# Reading an antibody interface one swap at a time

Our starting design is an antibody Fv set against a gamma-butyrobetaine hydroxylase-like N-terminal domain-containing protein from Methylothermaceae.

Target: MPTPTEIKLHRQSRVLEVSFDDGARFQLPCDYLRIHSPAAGEDNVTGKQGVTINHIEPVGNYAVKLSFSDGHDTGFYTWEWLYKLGLRWREQADKPVNAGGENHND

Starting design: VH: QVQLQQPGAELVKPGASVKLSCKASGYTFTRFGINWVKQRPGQGLEWIGNIFLTADIINYNEKFKRKATLTVDTSSSTAYMQLSSLTSDDSAVYYCVRDFDKKSGTMYWGQGTLVTVSA VL: DIVMTQAAPSVSVTPGESVSISCRSSKSLSLSSDIIILYWFLQRPGQSPQLLIYRASNRASGVPDRFSGSGSGTAFTLRISRVEAEDVGVYYCLQELQTPYTFGAGTKLELK

Structure prediction before any mutation:
Amino acid sequence: MPTPTEIKLHRQSRVLEVSFDDGARFQLPCDYLRIHSPAAGEDNVTGKQGVTINHIEPVGNYAVKLSFSDGHDTGFYTWEWLYKLGLRWREQADKPVNAGGENHND
Amino acid sequence: QVQLQQPGAELVKPGASVKLSCKASGYTFTRFGINWVKQRPGQGLEWIGNIFLTADIINYNEKFKRKATLTVDTSSSTAYMQLSSLTSDDSAVYYCVRDFDKKSGTMYWGQGTLVTVSA
Amino acid sequence: DIVMTQAAPSVSVTPGESVSISCRSSKSLSLSSDIIILYWFLQRPGQSPQLLIYRASNRASGVPDRFSGSGSGTAFTLRISRVEAEDVGVYYCLQELQTPYTFGAGTKLELK
């Protein structure tokens, strides 16, 4: 499992940049991370447009806890989960625009 | 061979400050966090705080937030902890500790710096 | 803060026999998967602590197989088989699930 070499929060663009030791680098929007919080599960998380990350805390050398501006601070993002979210985000960015009119953040 | 080099001892006066160093070698300094741990003579271990270098973030135990200041100098691969307003309660050994690494299968501890606050 | 409790301040064991050291946490140390953020250390007299066990049950590099860790949730055990003179020292558990990271108070191992 690849491990992070750099985690950088871009506050103005509201993006968490995560670089891994296999050379992968992901630009993950804060609202995307919020929607996919492990603590929130997959059920009905909406309306998080504009959410930012206030704090990043290490959890041993296995994960980070991300604290969001909406008060959500219970999600532990393992290196594996961040990597999976990164791959999923990259795949969505490659989708054709005519794919049913879904917006990027739903 | 990972090493964390710390000075052996510091003798300081009450009310003064001291800046403890932890010079890292044998690995990529910015890939691992550095923790600081206090141990009074004959006592247990207390976590002071860390610098999470992967994200460039500092975390403090609230108990030490007004006592300790953590910094790094990445050009010299050195972590620092400054202890301020020293009292006899600050007399202890202070360790720097590199985070667990799955590849090496261990954590690395410095040898510790004995700080003696002499009245 | 997560409180780590090692109820026994010391244990005595005859060389060659086995001993168990207990540690309890005030909160489950499991991440959302089966990853348990609990470590065991040995501090021999006059030395820095040495990591023995990570994730509650995995031996650190170079640690003999007579050291084993077990437990989950809030209750953890370090077992030392065939105790040797070099095992004398103080054993600490540590949680790194939540800052501040916290150690147990330690359990001193002594030979009879």
């Amino acid at each position: 499992m690849p491990t992070p070499t750099e985690i950088k929060l871009h506050r103005q663009s509201r993006v968490l940049e995560v670089s891994f030791d296999d050379g992968a680098r992901f630009q993950l929007p804060c609202d995307y991370l919020r929607i996919h919080s492990p603590a929130a599960g997959e059920d009905n998380v909406t309306g998080k447009q504009g959410v930012t990350i206030n704090h990043i805390e290490p959890v041993g050398n296995y994960a980070v806890k991300l604290s969001f501006s909406d008060g959500h601070d219970t999600g532990f993002y393992t290196w594996e989960w961040l990597y999976k979210l990164g791959l999923r985000w990259r795949e969505q960015a490659d989708k054709p625009v005519n794919a049913g009119g879904e917006n990027h953040n739903d | 061979q990972v090493q964390l080099q710390q000075p052996g001892a510091e003798l300081v006066k009450p009310g003064a400050s001291v800046k403890l160093s932890c010079k890292a070698s044998g690995y990529t300094f910015t890939r691992f966090g550095i923790n600081w741990v206090k141990q009074r003579p004959g006592q247990g271990l207390e976590w002071i705080g860390n610098i999470f270098l992967t994200a460039d973030i500092i975390n403090y135990n609230e108990k030490f937030k007004r006592k300790a200041t953590l910094t790094v100098d990445t050009s010299s691969s050195t972590a620092y902890m400054q202890l301020s307003s020293l009292t006899s309660d600050d007399s202890a050994v202070y360790y720097c500790v590199r985070d667990f690494d799955k590849k090496s299968g261990t954590m690395y501890w410095g040898q510790g710096t004995l700080v003696t606050v002499s009245a | 803060d997560i409180v780590m409790t090692q109820a026994a301040p010391s244990v005595s064991v005859t060389p060659g026999e086995s001993v168990s050291i207990s540690c309890r946490s005030s909160k489950s140390l499991s991440l959302s998967s089966d990853i348990i953020i609990l470590y065991w250390f040995l501090q021999r007299p006059g030395q820095s602590p040495q990591l023995l066990i990570y994730r509650a049950s995995n031996r650190a590099s170079g640690v003999p197989d007579r050291f084993s860790g077990s437990g989950s949730g809030t209750a953890f055990t370090l077992r030392i088989s065939r105790v040797e003179a070099e095992d004398v020292g103080v054993y600490y558990c540590l949680q790194e699930l939540q800052t501040p990271y916290t150690f147990g108070a330690g359990t001193k191992l002594e030979l009879k």

Every structure and binding effect here is a computed prediction, not a measurement, and may be mistaken. Numbering runs sequentially along each chain. Antibody residues carry HC (heavy chain) or LC (light chain), and unprefixed residues are the target's.

How does the antibody sit? HC T54 lies along P4 to I7, making a backbone hydrogen bond with I7, while HC F52 covers P58 and V64. HC R31 and HC K103 form salt bridges with D21. The backbones of HC F100 and LC E96 hydrogen-bond to N61 and G60, in a loop between strands. LC I35, LC I37 and LC R55 surround Y62, and LC L31 rests on V59, A63 and F76.

Each mutant is compared with the baseline, the best design so far.

## HC F52→I

Does HC F52→I help or hurt? It is predicted to hurt. In CDR-H2, isoleucine keeps the ring's contact with P58 but cannot reach V64, and nearby HC T54 loses its packing against P4, E6 and I7. The shorter, branched side chain may seat this loop less well.

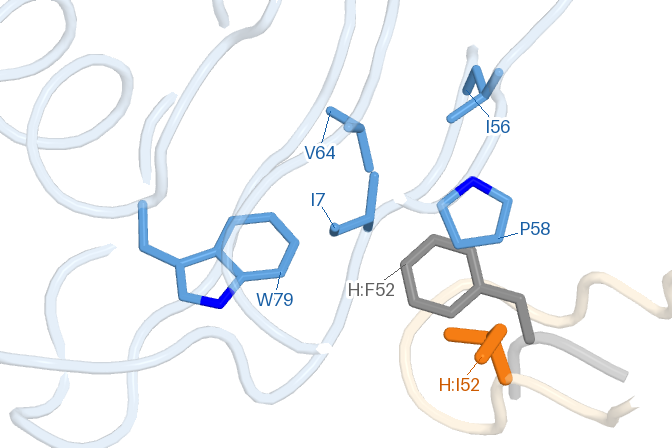
HC F52→I near P58 and V64, with the old side chain gray, the new one orange and target residues blue. Dashes in these pictures mark polar contacts in a single prediction; the discussion ignores those that don't recur across predictions.

## HC K102→P

Does HC K102→P cost us anything in binding? No, predicted binding improves. This CDR-H3 lysine has no lasting contact, whereas proline nestles against N61 and Y62. HC K103 also reaches T3 and LC I37 reaches V59, though LC E96 and LC L97 lose packing against G60 and F76. Proline restricts the backbone and may steady the loop in a useful shape. This mutant becomes the baseline.

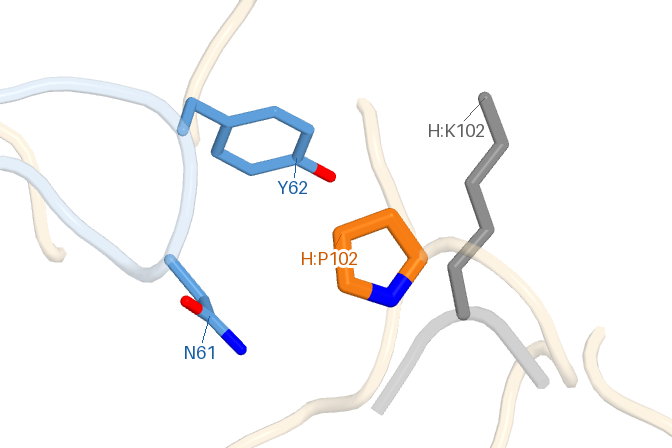
HC K102→P beside N61 and Y62.

## HC N59→Y

Would HC N59→Y compromise the hold on the target? Probably not; the modelled hold is about the same. In CDR-H2, asparagine touches P58, while tyrosine stretches along I56, E57 and P58 and hydrogen-bonds to the I56 backbone. The added contact brings no evident gain, so we keep asparagine.

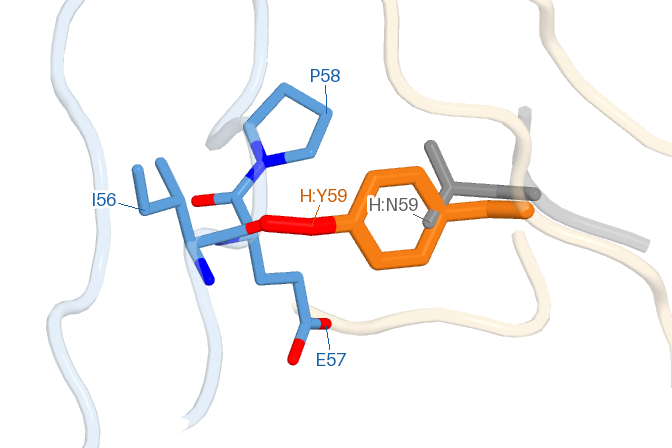
HC N59→Y beside I56, E57 and P58.

## HC T54→L

Suppose HC T54→L were present. Would we have a poorer binder? No, one predicted to be about as good. Leucine in this CDR-H2 position gives up packing against E6 and I7 but retains P4, T5 and the backbone bond to I7. That bond needs no particular side chain, which may explain the tolerance. The baseline stands.

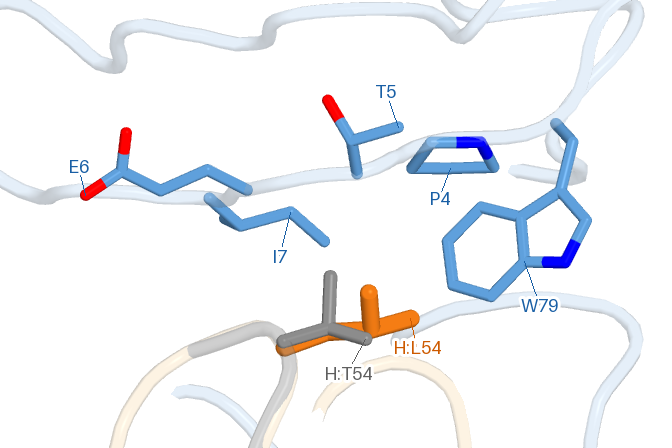
HC T54→L beside P4, T5, E6 and I7.

## HC D99→E

Does HC D99→E help or hurt? The prediction is that it helps. The CDR-H3 aspartate makes no consistent contact, but glutamate reaches N61, and LC Y101 gains a hydrogen bond to the G60 backbone. The charge is unchanged, so the extra methylene's reach is the likely benefit. We carry this swap forward alongside HC P102.

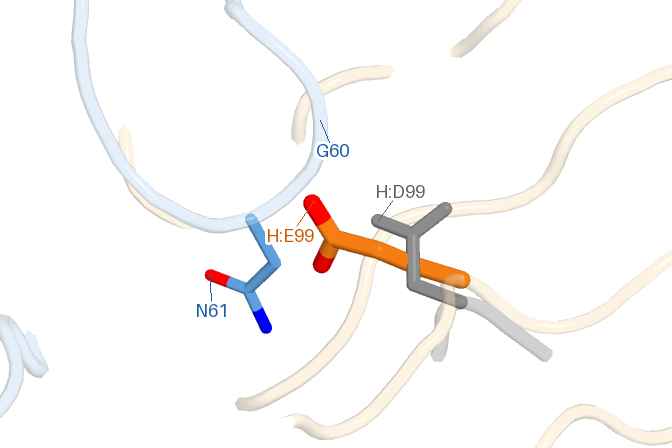
HC D99→E near G60 and N61.

## HC P102→Y

Does HC P102→Y cost us binding? Yes, the predicted loss is large. Proline lies against N61 and Y62, while tyrosine keeps Y62 and trades N61 for T3. HC K103 loses T3, LC I37 loses V59, and LC R55 loses the hydrogen bond it makes to Y62 in the baseline. A bulky ring without proline's backbone constraint plausibly unsettles the fit of both chains. Proline stays.

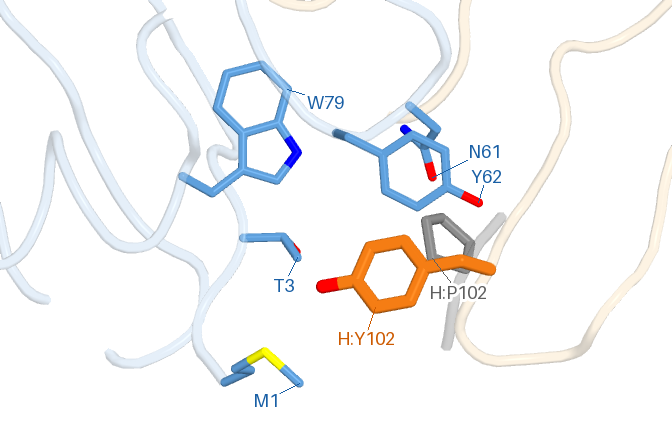
HC P102→Y near T3, N61 and Y62.

## LC L97→F

Would LC L97→F loosen the hold? That is unlikely, as the computed hold hardly changes. This CDR-L3 leucine is back against F76 in the current baseline, and phenylalanine touches the same ring. LC T99 adds packing against E57, while LC Y101 loses its bond to G60. Pairing aromatic rings offers no apparent advantage, so leucine remains.

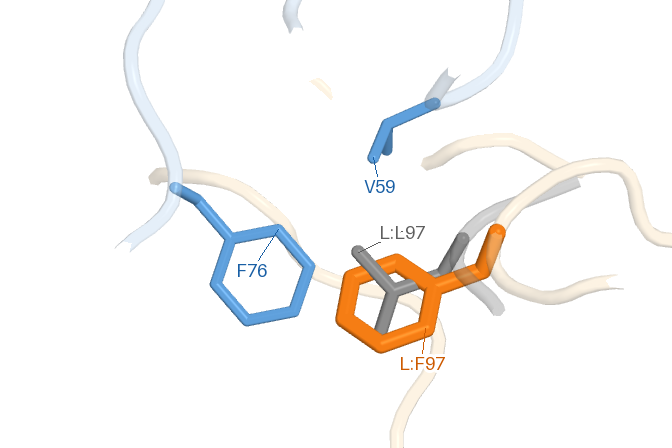
LC L97→F near V59 and F76.

## HC F52→L

Suppose we made HC F52→L. Would binding be poorer? No, it is expected to be much as before, and the baseline stays. Leucine keeps P58 and loses V64, and HC T54 again sheds packing against P4, E6 and I7, while HC N59 gains contact with P58.

Isoleucine suffers the same losses and fares worse, so those losses alone cannot explain its result. Branching next to the backbone may matter, but the two swaps are also made on different baselines.

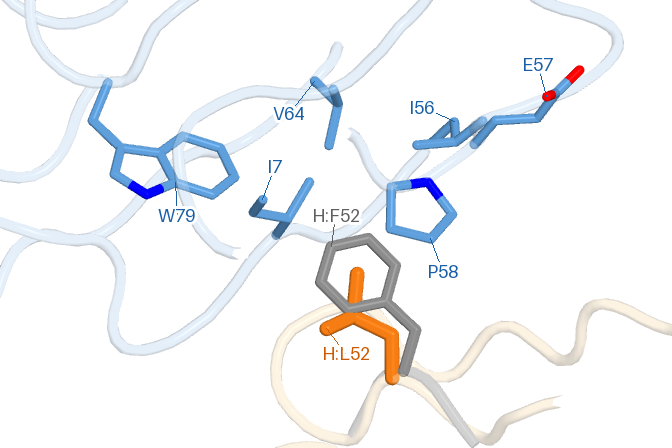
HC F52→L near P58 and V64.

## LC L97→I

Does LC L97→I help or hurt? Neither, by prediction. Isoleucine leaves F76 and only grazes V59, while HC N59 picks up P58 and LC L31 picks up Y62. Contact with F76 from this position seems dispensable, or at least replaceable. The swap is not kept.

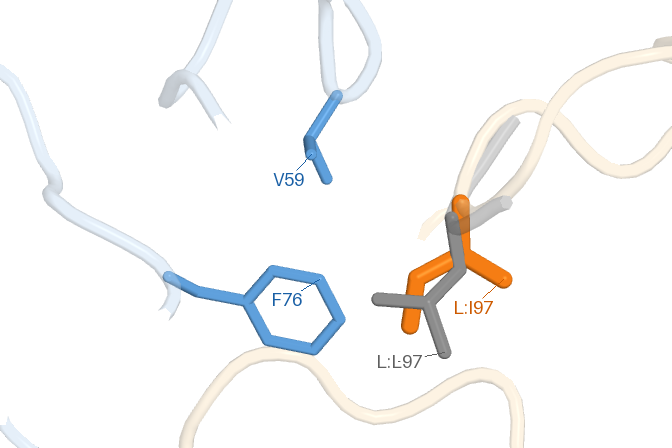
LC L97→I near V59 and F76.

## LC E96→M

Is there a cost to LC E96→M? Yes, modelled binding weakens, and glutamate stays. Methionine preserves this CDR-L3 position's backbone bond with G60, but the hydrogen bonds from LC R55 to Y62 and from LC Y101 to G60 disappear. The carboxylate may help organize its surroundings, though the direct contact does not explain the loss.

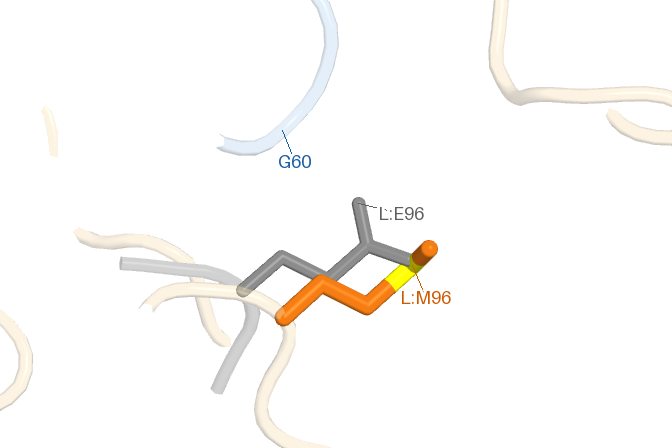
LC E96→M beside G60.

## LC R55→G

Would LC R55→G compromise the hold? Apparently not; the predicted hold is about equal. The CDR-L2 arginine both leans on Y62 and hydrogen-bonds to it, and glycine does neither. We should therefore hesitate to blame other mutants' losses on that bond alone. With nothing gained, the baseline keeps arginine.

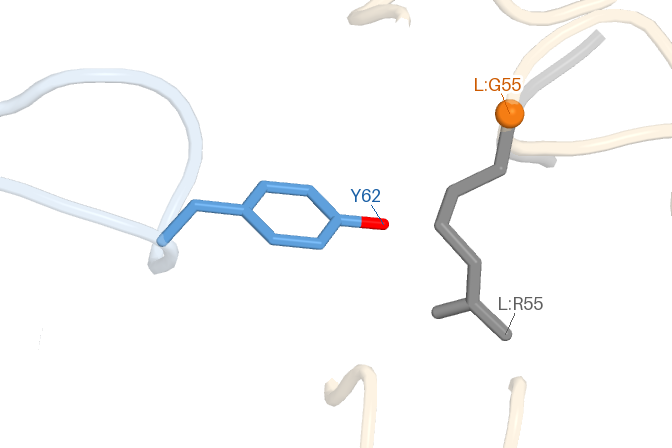
LC R55→G near Y62.

## HC F100→D

Suppose HC F100→D were present. Would the antibody bind less well? No, about equally well in the model. The backbone bond from CDR-H3 to N61 survives, and aspartate replaces the ring's packing against Y62 with a hydrogen bond. HC F52 gains W79 and HC N59 gains P58, while HC E99 loses N61. Tyrosine can accept either nonpolar or polar partners, which may make this an even trade. We retain phenylalanine.

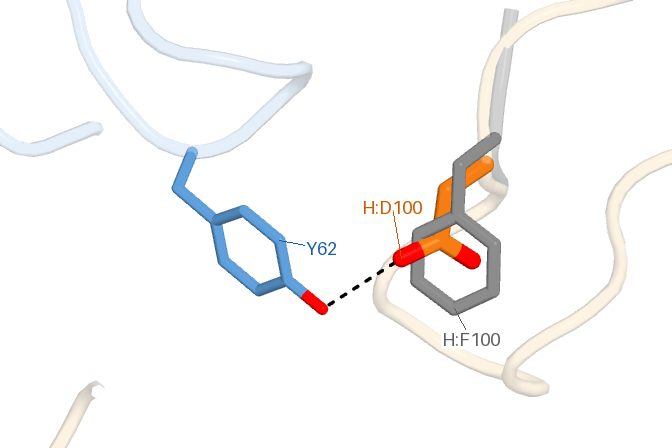
HC F100→D beside Y62.

## HC T54→L with HC E99 present

Does HC T54→L help or hurt now that the baseline includes HC E99? Again the prediction is neither. Leucine holds on to P4, T5 and the backbone bond with I7, and drops the packing against E6 and I7. The tolerance carries across both backgrounds, and threonine stays.

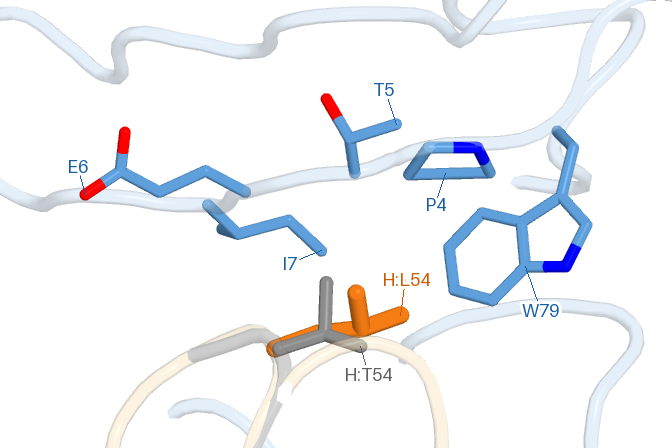
HC T54→L alongside P4, T5, E6 and I7.

## LC Y101→H

Does LC Y101→H cost us anything? No, computed binding holds. The CDR-L3 tyrosine hydrogen-bonds to the backbone at P58 and G60, whereas the shorter histidine makes no persistent contact. HC T54 also loses T5, and LC I37 loses V59. New contacts may compensate: HC R31 bonds to T3, LC L31 meets Y62 and LC T99 leans on E57. The baseline is unchanged.

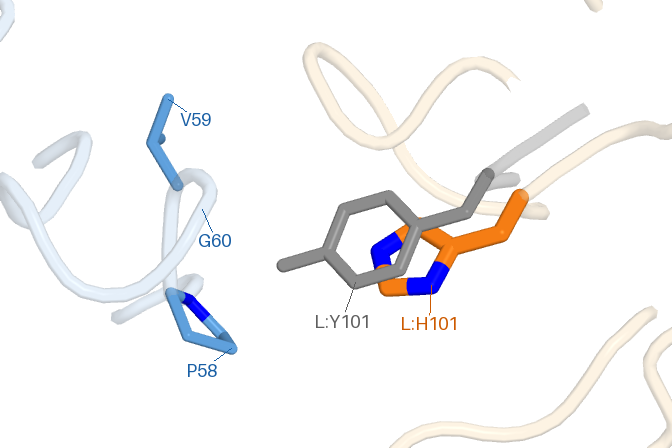
LC Y101→H near P58, V59 and G60.

## LC I35→W

Would LC I35→W compromise the hold? Very likely; the modelled hold is far weaker. Both side chains touch Y62 from CDR-L1, but with tryptophan LC I37 loses V59 and LC R55 loses its bond to Y62, while LC T99 gains packing against E57.

Other mutants tolerate each of those losses, so the contacts give an incomplete explanation. The large indole may simply crowd the space around Y62. We keep isoleucine.

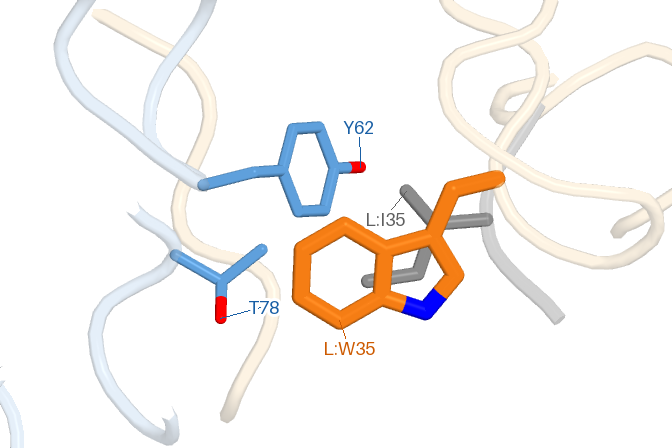
LC I35→W near Y62 and T78.

## LC Y54→W

Suppose we introduced LC Y54→W. Would that make a poorer binder? No, the prediction is much the same. Either ring only brushes Y62 from this framework position, although LC R55 loses its hydrogen bond. There is probably more room for bulk here at the rim. The swap is not carried forward.

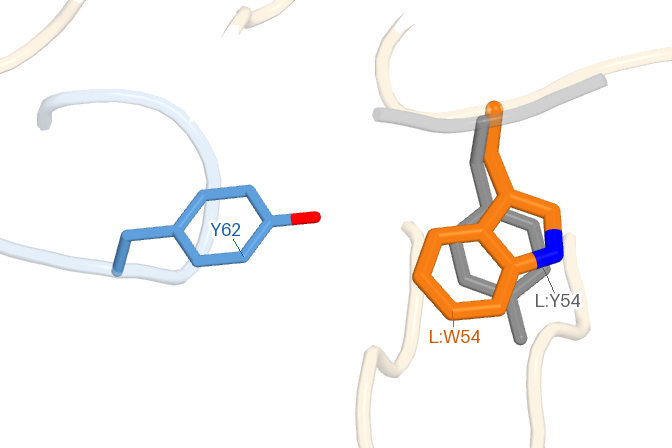
LC Y54→W near Y62.

## HC F32→G

Does HC F32→G help or hurt? It hurts predicted binding. The CDR-H1 phenylalanine merely skims N61, and glycine has no stable contact. The larger changes are in CDR-H3, where HC P102 loses Y62 and HC K103 loses both T3 and its salt bridge with D21. This suggests that the ring props up the neighboring loop, or that glycine allows too much flexibility. Phenylalanine stays.

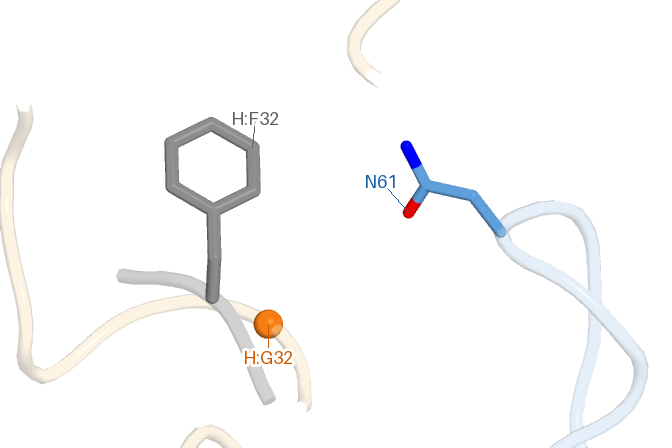
HC F32→G near N61.

## HC F32→H

Does HC F32→H carry a cost? No, binding is expected to hold. Histidine skims N61 as phenylalanine does, and the CDR-H3 contacts survive. HC E99 gains a hydrogen bond to N61, and LC L31 reaches Y62. A smaller, polar ring seems to supply enough support, but it offers no clear gain and the baseline stands.

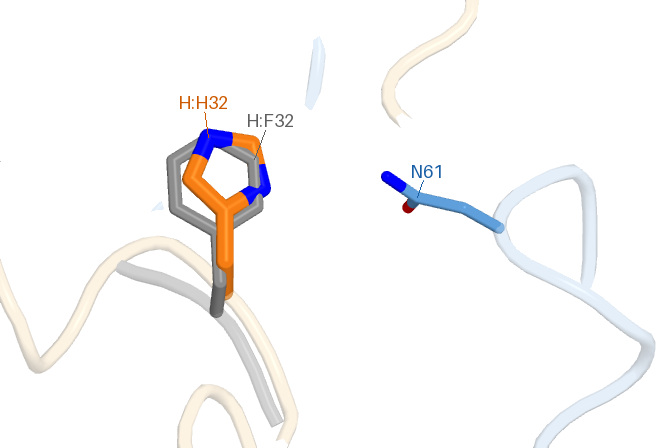
HC F32→H beside N61.

## What does this target want?

The best design carries HC K102→P and HC D99→E. Its predicted binding is far better than the starting design's, and its interface is modelled with confidence.

Final design: VH: QVQLQQPGAELVKPGASVKLSCKASGYTFTRFGINWVKQRPGQGLEWIGNIFLTADIINYNEKFKRKATLTVDTSSSTAYMQLSSLTSDDSAVYYCVREFDPKSGTMYWGQGTLVTVSA VL: DIVMTQAAPSVSVTPGESVSISCRSSKSLSLSSDIIILYWFLQRPGQSPQLLIYRASNRASGVPDRFSGSGSGTAFTLRISRVEAEDVGVYYCLQELQTPYTFGAGTKLELK

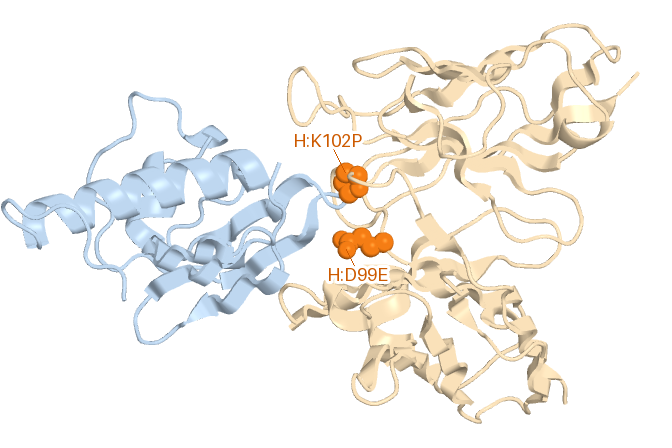
The final complex, with the target pale blue, the antibody pale orange and the side chains that differ from the start as orange spheres.

The predictions favor a close fit around G60, N61 and Y62. Both gains come from CDR-H3 positions that previously lacked steady contact: compact, rigid proline at HC 102 meets N61 and Y62, and the longer acid at HC 99 reaches N61. Around them, the models favor a modest aliphatic side chain at LC 35, glutamate over methionine at LC 96, and a supporting ring at HC 32.

Backbone hydrogen bonds from HC 54 to I7, HC 100 to N61 and LC 96 to G60 persist when those side chains change. Phenylalanine or leucine serves against P58 at HC 52. The salt bridges from HC R31 and HC K103 to D21, and the nonpolar contacts of LC L31 and LC I37, remain in the final interface, though no swap tests them directly.

HC 54, HC 59, HC 100, LC 54, LC 55, LC 97 and LC 101 accept the swaps tried without predicted gain, so extra contact alone is a poor guide. The predictions argue against glycine at HC 32, isoleucine at HC 52 and, most strongly, large aromatics at HC 102 or LC 35, close against Y62.